The surface that this nanobody covers on the bacterial hydrogenase maturation factor HypA is mostly helical. It takes in the start of the chain and a stretch bearing two phenylalanines, with acidic residues nearby.

Target sequence: MHELSLAQGLVEQLEKAAVAENALRVERIIVVIGKYSGVERDAFEFAFPFAAEGTLSERAKLEIEELPVQVECRQCAALSNPEPTLLLCGQCGSNDVELKGGREFLIRSVELEVP

Starting nanobody: QLQLVESGGGLVQAGGSLRLSCTASGRVYEMGWFRQGPGKEREFVARIRWSDGSTYYADSVKGRFTISRDNAKNTLYLQMNSLKSEDTAVYYCAAIALTSSSSGSYSVSWGKGTRVTVSS

This is the structural model for those sequences.
């Protein structure tokens, strides 16, 4: 599991952004995690405060938005949201699908406290 | 490989108290509790930094739950008071420890959980 390494990378991004804005601290963070990203939400949530220790993000409120898997069927063109363990078209059952969403791991928003 | 063994779960009446324990098999840097209620996603409850004992709680349990540690026994505790039916869940111990496969790398480990049922 490398959720701690991911949290460390995110905290570095936040630190750079906060310093660039002369912020006193990071107050709130919304992180988007796709259900097909390979990131386990609970492990990331636990790791983030440890990674943020001693940084401007140390006391930040972490909010996580999970996004579903989305596929577009190459057979029938339908968009659907299958389970991450089995990527099938929800309309026709074909396995000939293109992944259109669910791999996200990004910061959606950051709330800073500035002087 | 770090092992976490929880104990102390059980059936208790609303308003009652219960104390959970979690013993770690090796060195830890942070420990905490998560819980998963029926039909719900697992949620954070409390954490404690192993070096200095600093604590942090989810809003839903502040004032009712107390996290603590015993360094000599390498054991984490959760004292749960004024229990409510919504506290019914499987409670999981979590820890941050060094990985055995990578020098200087940390990882999150989970226990198997202990069930708490609060009857009305």
């Amino acid at each position: 599991m490398h959720e701690l390494s991911l949290a460390q990378g995110l905290v570095e991004q936040l630190e750079k952004a906060a310093v660039a804005e002369n912020a006193l601290r990071v107050e709130r963070i919304i992180v988007v995690i796709g259900k097909y990203s390979g990131v386990e939400r609970d492990a990331f949530e636990f790791a983030f405060p440890f990674a943020a220790e001693g940084t401007l993000s140390e006391r930040a409120k972490l909010e996580i938005e999970e996004l579903p898997v989305q596929v577009e069927c190459r057979q029938c063109a339908a968009l659907s949201n299958p389970e991450p363990t089995l990527l099938l078209c929800g309309q026709c059952g074909s396995n000939d699908v293109e992944l259109k969403g669910g791999r996200e791991f990004l910061i959606r928003s950051v709330e800073l406290e500035v002087p | 490989q770090l092992q976490l063994v929880e104990s102390g779960g059980g059936l208790v009446q609303a308003g009652g108290s219960l104390r959970l324990s979690c013993t770690a098999s090796g060195r830890v840097y942070e420990m905490g509790w998560f819980r998963q209620g029926p039909g719900k996603e697992r949620e954070f409850v409390a954490r404690i930094r192993w070096s200095d004992g600093s604590t942090y709680y989810a809003d839903s349990v502040k004032g009712r739950f107390t996290i603590s540690r015993d360094n000599a026994k390498n054991t984490l505790y959760l004292q749960m008071n004024s229990l409510k039916s919504e506290d019914t869940a499987v409670y999981y111990c979590a820890a941050i420890a060094l990985t055995s496969s990578s020098s200087g790398s940390y990882s999150v480990s989970w226990g198997k959980g202990t069930r708490v049922t609060v009857s009305s």

Residues are numbered sequentially along each chain, not by an antibody convention. Every structure and every effect on binding described here is computed rather than measured. Each round alters the parent sequence, meaning the best design so far.

Round 1. In the binder, Glu30 rests against target Phe46 and Phe50, and Arg47 against target Pro49. What does p.Glu30Leu/p.Arg47Leu do?

Result: The variant comes out far behind the parent sequence in the prediction and is dropped. It cannot be placed reliably on HypA, so no contacts explain the loss, and neither substitution can be singled out.

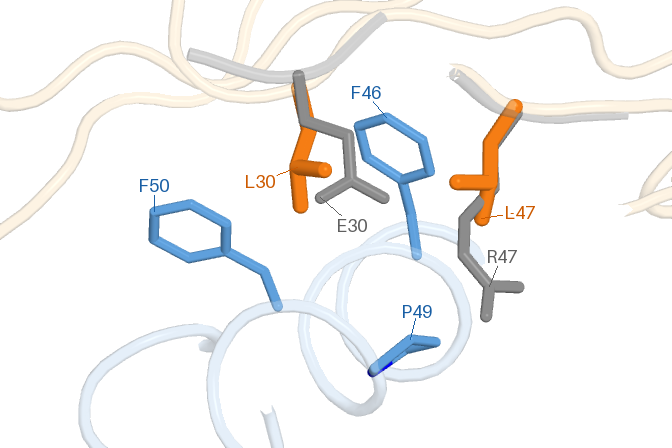
Close-up of p.Glu30Leu/p.Arg47Leu overlaid on the parent's pose, with old side chains gray, new ones orange, and target Phe46, Pro49 and Phe50 blue. In every panel, a dashed line is a polar contact in that particular model; the text goes by what most predictions agree on, which may be fewer bonds.

Round 2. Binder Ala94 lies against target Phe46, while binder Leu98 has no lasting contact with HypA. How does p.Ala94Val/p.Leu98Asp fare?

Result: It comes out ahead in the prediction and becomes the parent sequence. Val94 still meets Phe46, binder Val108 loses its contact with that ring, and Asp98 finds no steady partner. The contacts do not show which substitution helps, or why.

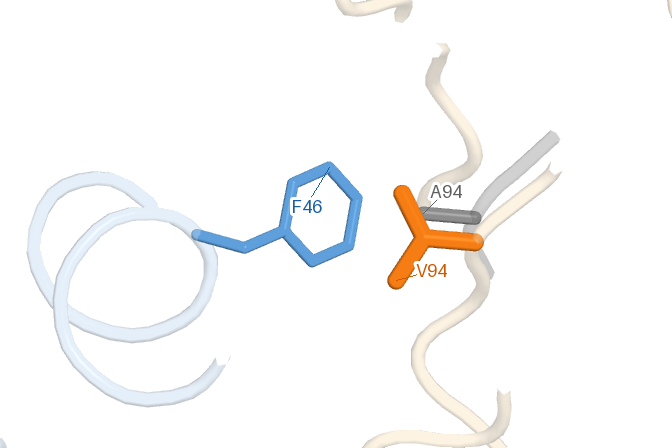
The p.Ala94Val substitution beside target Phe46.

Round 3. Binder Tyr29 leans on target Phe50. What follows when p.Tyr29Ile trades its ring for a branched hydrocarbon?

Result: This design comes out behind in the prediction, so Tyr29 stays. Ile29 also touches Phe50, which suggests that tyrosine's flat ring or hydroxyl offers something beyond simple hydrophobic contact.

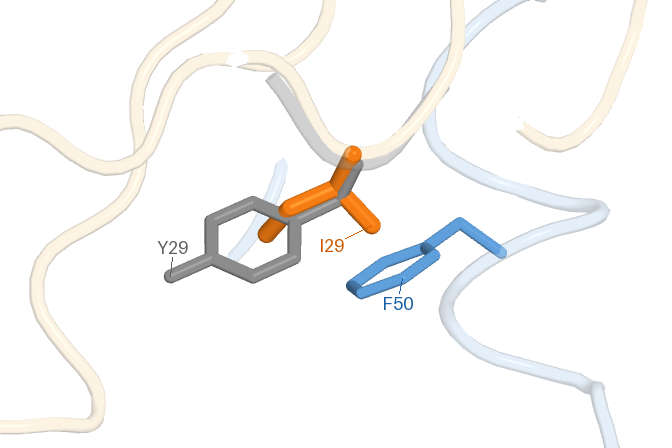
The p.Tyr29Ile substitution beside target Phe50.

Round 4. Binder Met31 only grazes target Phe46, and binder Arg47 sits against target Pro49. Where does p.Met31Leu/p.Arg47Leu land?

Result: Far behind in the prediction, with no dependable placement on HypA, and the parent sequence stands. Both variants containing p.Arg47Leu behave this way, casting suspicion on the loss of arginine, although that substitution is never tested alone.

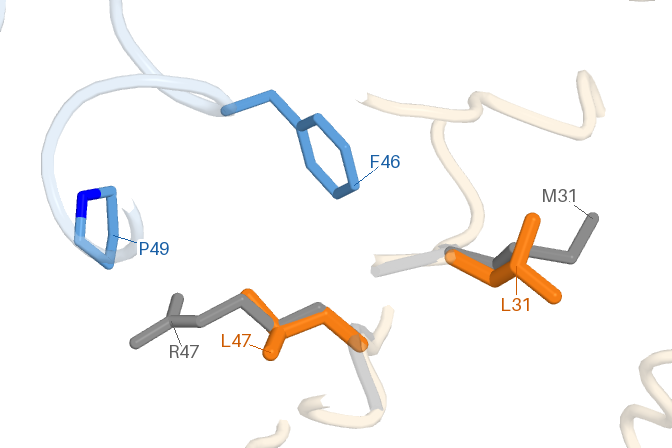
Overlay of p.Met31Leu/p.Arg47Leu on the parent's pose, with target Phe46 and Pro49.

Round 5. Binder Ala95 makes only glancing contact with target Phe46. What is the effect of p.Ala95Asn?

Result: The substitution comes out far behind in the prediction and is discarded. No trustworthy complex emerges. Since alanine contributes so little direct contact, a larger, polar side chain may disturb the nanobody's own packing at the base of its third binding loop.

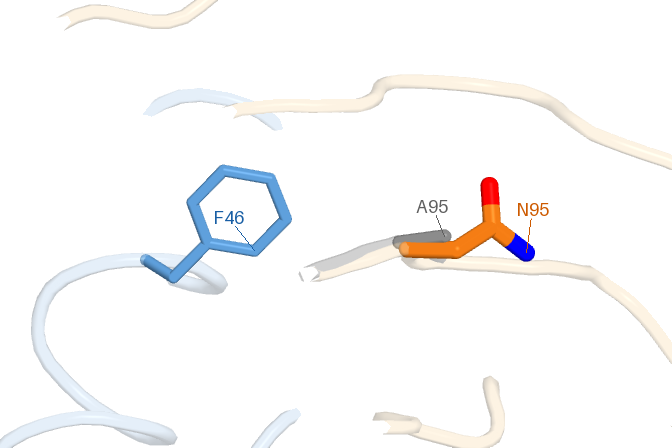
Overlay of p.Ala95Asn on the parent's pose, with target Phe46.

Round 6. Binder Arg49 forms a salt bridge with target Glu53. Binder Val94 contacts target Phe46, and binder Tyr106 contacts target Leu4 and Phe50. How does p.Arg49Glu/p.Val94Ile/p.Tyr106Phe compare?

Result: The trio comes out behind in the prediction and is not kept. Ile94 retains Phe46, but Phe106 holds only Leu4. Binder Arg47 gains Phe46, and binder Trp110 loses target Ala43. Glu49 now puts a negative charge near Glu53, making repulsion a plausible cause, though the other substitutions may contribute.

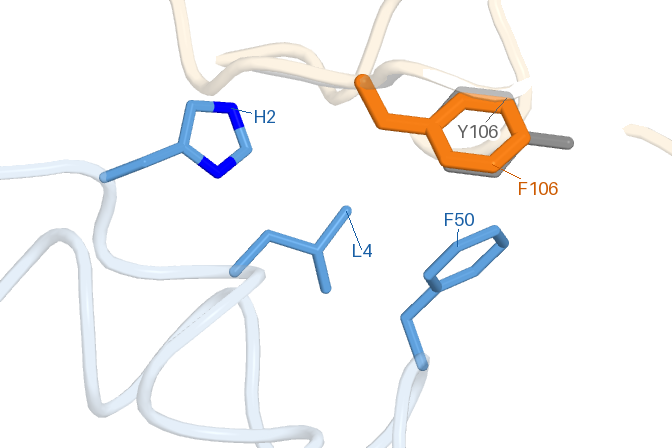
The p.Tyr106Phe substitution with target His2, Leu4 and Phe50.

Round 7. On the binder, Glu30 touches target Phe50, Val94 touches target Phe46, and Ser105 has no regular partner. What comes of p.Glu30Ala/p.Val94Ala/p.Ser105Gly?

Result: The combination comes out ahead in the prediction and is the new parent sequence, still carrying Asp98. Ala30 and Ala94 keep their respective phenylalanine contacts, and Gly105 brushes target His2. Binder Arg47 reaches Phe50, binder Ile96 reaches target Ala47, and binder Tyr106 forms a backbone-to-backbone hydrogen bond with target Leu4. Smaller side chains, and less charge beside an aromatic ring, may let the surfaces settle together, but no single substitution earns the credit.

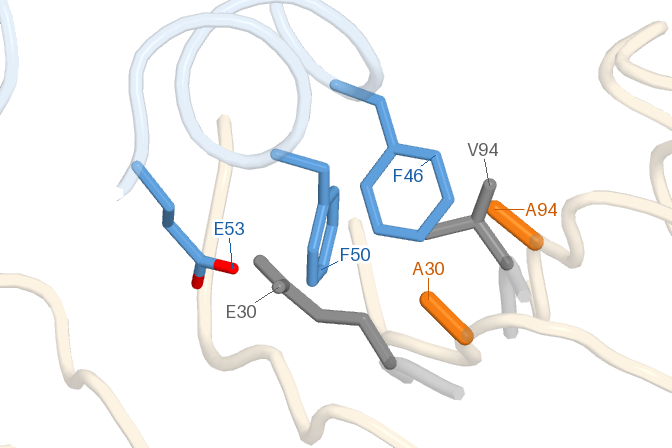
The p.Glu30Ala/p.Val94Ala substitutions with target Phe46, Phe50 and Glu53.

Round 8. Binder Ile96 nestles against target Phe46, Ala47 and Phe50. What happens when p.Ile96Leu moves its branch point one carbon outward?

Result: Leucine comes out ahead in the prediction and is carried forward. It keeps both phenylalanines and exchanges Ala47 for target Leu4, while binder Tyr29 gains a hydrogen bond to target Glu53. The two isomers are equal in size, so shape is the likely reason: leucine seems to fit better between the aromatic patch and the start of the target chain.

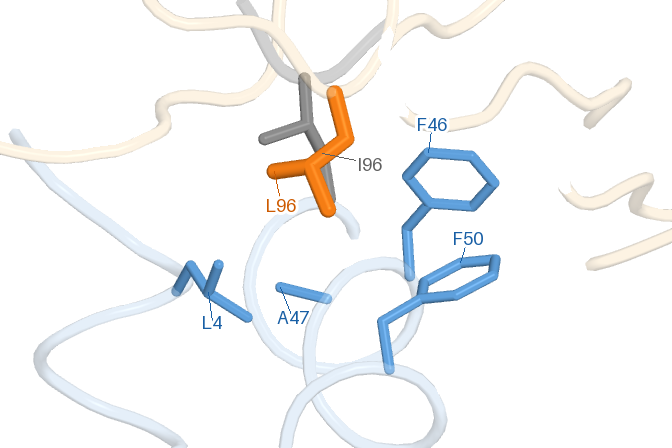
The p.Ile96Leu substitution among target Leu4, Phe46, Ala47 and Phe50.

Round 9. Binder Gly105 skims target His2 and Ser5. Binder Tyr106 pairs its backbone with those of target Glu3 and Leu4, and also lies against Leu4. What does p.Gly105Ser/p.Tyr106Ser do?

Result: It comes out about level in the prediction, and the parent sequence is retained. Ser105 grazes His2, while Ser106 keeps the backbone pairing and adds hydrogen bonds to His2 and Ser5. Binder Leu96 loses Leu4, and binder Val108 no longer packs against Glu3. The new polar contacts may offset the lost packing.

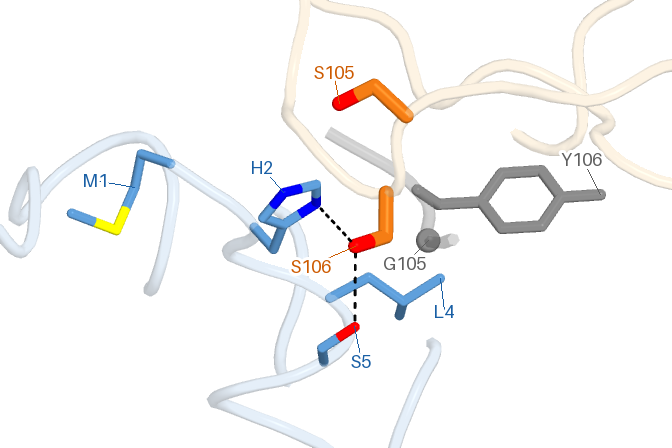
The p.Gly105Ser/p.Tyr106Ser substitutions with target Met1, His2, Leu4 and Ser5.

Round 10. Binder Leu96 spans target Leu4, Phe46 and Phe50, and binder Gly104 just reaches target His2. How does p.Leu96Val/p.Gly104Ala turn out?

Result: In the prediction it comes out behind, and it is set aside. Ala104 gains a backbone hydrogen bond to His2, but Val96 misses Phe50. Binder Tyr106 and Ser107 lose their hydrogen bonds to target Glu3 and Met1, respectively. Valine may be too short here, although its effect is not isolated.

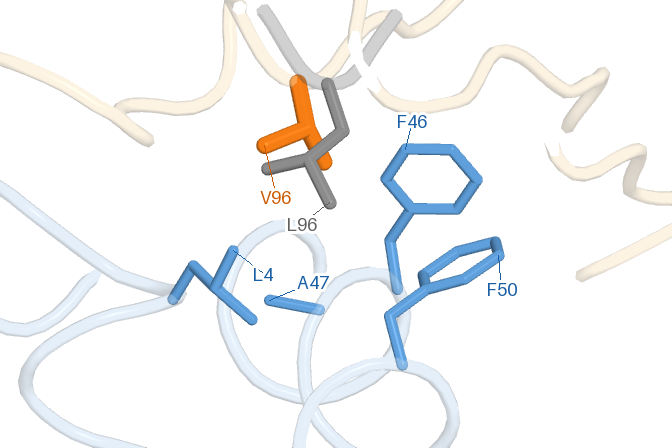
The p.Leu96Val substitution among target Leu4, Phe46, Ala47 and Phe50.

Round 11. Binder Ala95 scarcely meets target Phe46, and binder Ser107 hydrogen-bonds to the backbone of target Met1. What about p.Ala95Val/p.Ser107Val?

Result: The pair comes out far behind in the prediction and is dropped. With no reliable complex to inspect, the cause is uncertain. Valine lacks serine's hydroxyl at position 107, and it may crowd position 95, as proposed for asparagine.

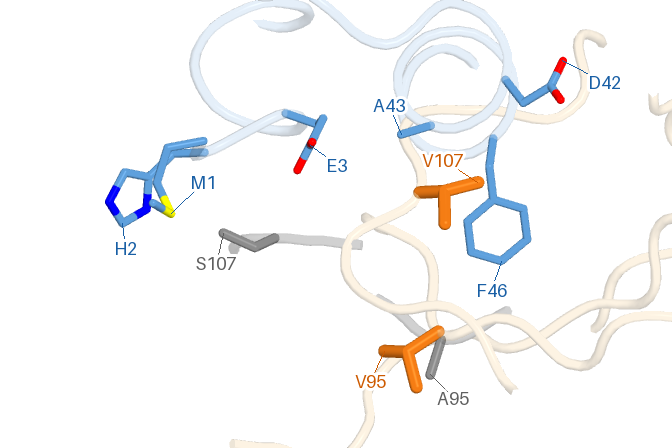
Overlay of p.Ala95Val/p.Ser107Val on the parent's pose, with target residues including Met1 and Phe46.

Round 12. Binder Ala30 touches target Phe50, binder Leu96 touches target Leu4 and both phenylalanines, and binder Tyr106 pairs with the target backbone at Glu3 and Leu4. Where does p.Ala30Glu/p.Leu96Ile/p.Tyr106Ser finish?

Result: It comes out far behind in the prediction, leaving the parent sequence unchanged. Glu30 and Ile96 keep the aromatic contacts, but Ile96 misses Leu4, and Ser106 loses the backbone pairing. Hydrogen bonds from binder Tyr29 and Ser107 also vanish. Ser106 is tolerated in round 9, so its backbone pairing probably depends on the residues that accompany it.

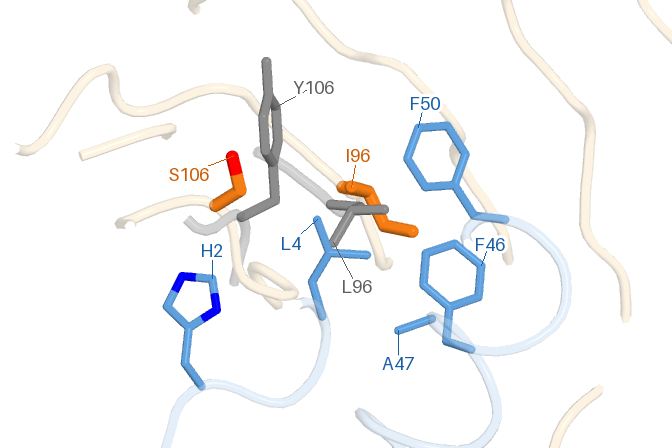
The p.Leu96Ile/p.Tyr106Ser substitutions with target His2, Leu4, Phe46, Ala47 and Phe50.

Round 13. Binder Tyr29 engages target Phe50 and Glu53, binder Met31 brushes target Phe46, and binder Leu96 sits among target Leu4, Phe46 and Phe50. What does p.Tyr29His/p.Met31Trp/p.Leu96Phe bring?

Result: This variant comes out far behind in the prediction and is not adopted. Phe96 adds target Ala47 and Trp31 grazes both phenylalanines, but His29 has no steady contact. Binder Arg42 loses its salt bridge to target Glu40, and binder Tyr106 its bond to target Glu3. Extra bulk at the centre may unsettle the edges, despite some new contacts.

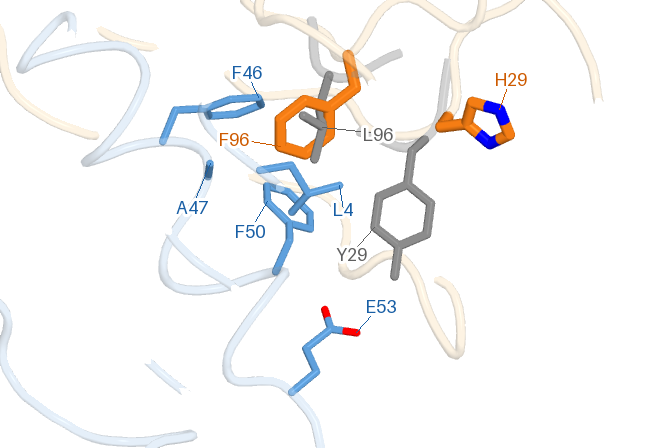
The p.Tyr29His/p.Leu96Phe substitutions with target Leu4, Phe46, Ala47, Phe50 and Glu53.

Round 14. Binder Arg47 covers target Pro49 and Phe50, and binder Tyr106 pairs with target Glu3 and Leu4. Binder Val108 has a backbone hydrogen bond to Glu3 and lies against it and target Ala43 and Phe46. How does p.Arg47Ala/p.Tyr106Val/p.Val108His fare?

Result: It comes out far behind in the prediction and is discarded. The nanobody sits differently, with Ala47 on Phe46, Val106 lacking a steady partner, and His108 over at Phe50 and target Glu53. Together, the original residues probably help set its orientation.

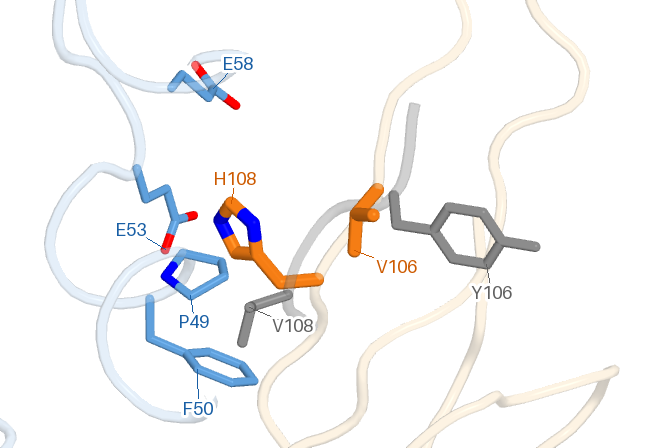
The p.Tyr106Val/p.Val108His substitutions, with the parent overlaid on the variant's pose, near target Pro49, Phe50, Glu53 and Glu58.

Round 15. Binder Arg49 lies along target Glu53 and pairs with its charge. What is the effect of p.Arg49Phe?

Result: Phenylalanine comes out far behind in the prediction, so arginine stays. Phe49 touches target Pro49, Phe50 and Glu53, but the salt bridge is gone and binder Asp52 now lies near the like-charged Glu53. Binder Tyr29 loses its hydrogen bond, and binder Leu96 loses target Phe46. Added packing apparently cannot replace the charge pair.

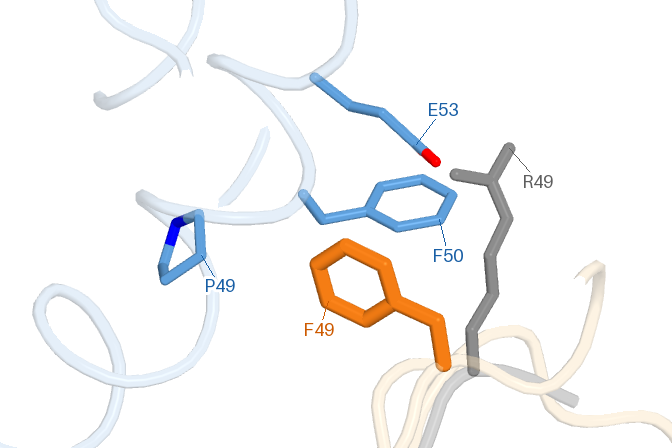
The p.Arg49Phe substitution with target Pro49, Phe50 and Glu53.

Round 16. On the binder, Arg49 bridges to target Glu53, Ala95 skims target Phe46, and Val108 contacts target Glu3, Ala43 and Phe46. What follows from p.Arg49Lys/p.Ala95Ser/p.Val108Gln?

Result: The design comes out far behind in the prediction and is not kept. Lys49 preserves the salt bridge and Ser95 still skims Phe46. Gln108 hydrogen-bonds to the backbone of Ala43 but leaves Glu3 and Phe46, and binder Tyr106 loses its backbone pairing. The polar residues at 95 and 108 are plausible causes, though lysine is not cleared.

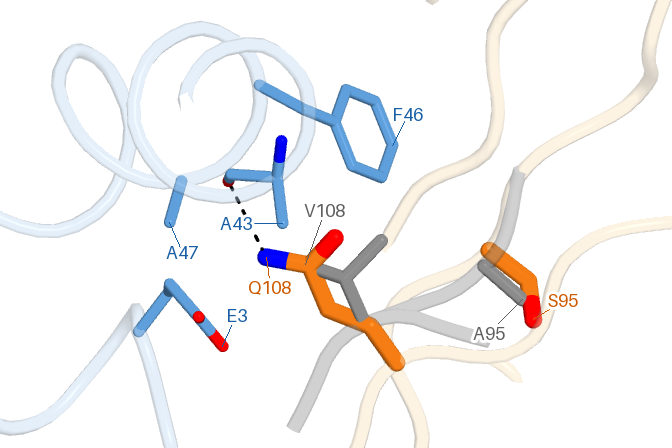
The p.Ala95Ser/p.Val108Gln substitutions with target Glu3, Ala43, Phe46 and Ala47.

The best design overall comes from round 8 and differs from the start by p.Glu30Ala/p.Ile96Leu/p.Leu98Asp/p.Ser105Gly. It comes out far ahead of the starting nanobody in the prediction, with a confidently modelled interface.

Final nanobody: QLQLVESGGGLVQAGGSLRLSCTASGRVYAMGWFRQGPGKEREFVARIRWSDGSTYYADSVKGRFTISRDNAKNTLYLQMNSLKSEDTAVYYCAALADTSSSSGGYSVSWGKGTRVTVSS

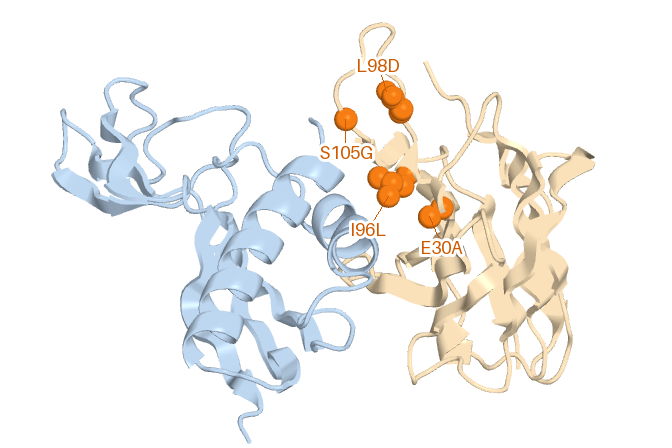
The whole final complex, with HypA pale blue, the nanobody pale orange, and side chains that differ from the start as orange spheres.

For this surface of HypA, the predictions favor a closely fitted hydrophobic centre over target Leu4, Phe46 and Phe50. Leucine at binder position 96 reaches all three, supported by an aromatic Tyr29 and small alanines at 30 and 94. Around that centre they favor keeping the binder's arginines: Arg49 opposite target Glu53, Arg47 across target Pro49 and Phe50, and Arg42, never itself varied, opposite target Glu40 and Asp42.

At the start of the target chain, the favored arrangement has binder residues 106 to 108 making hydrogen bonds largely through backbone atoms. Position 106 can accept serine in one setting, while the best design keeps a hydroxyl at 107 and a compact hydrophobic valine at 108.

The clearest substitutions to avoid, each tested alone, are p.Tyr29Ile, p.Arg49Phe and p.Ala95Asn. With less certainty, because the evidence comes from combinations, the predictions also disfavor replacing Arg47, enlarging Ala95 in other ways, putting valine or phenylalanine at 96, and making position 108 polar.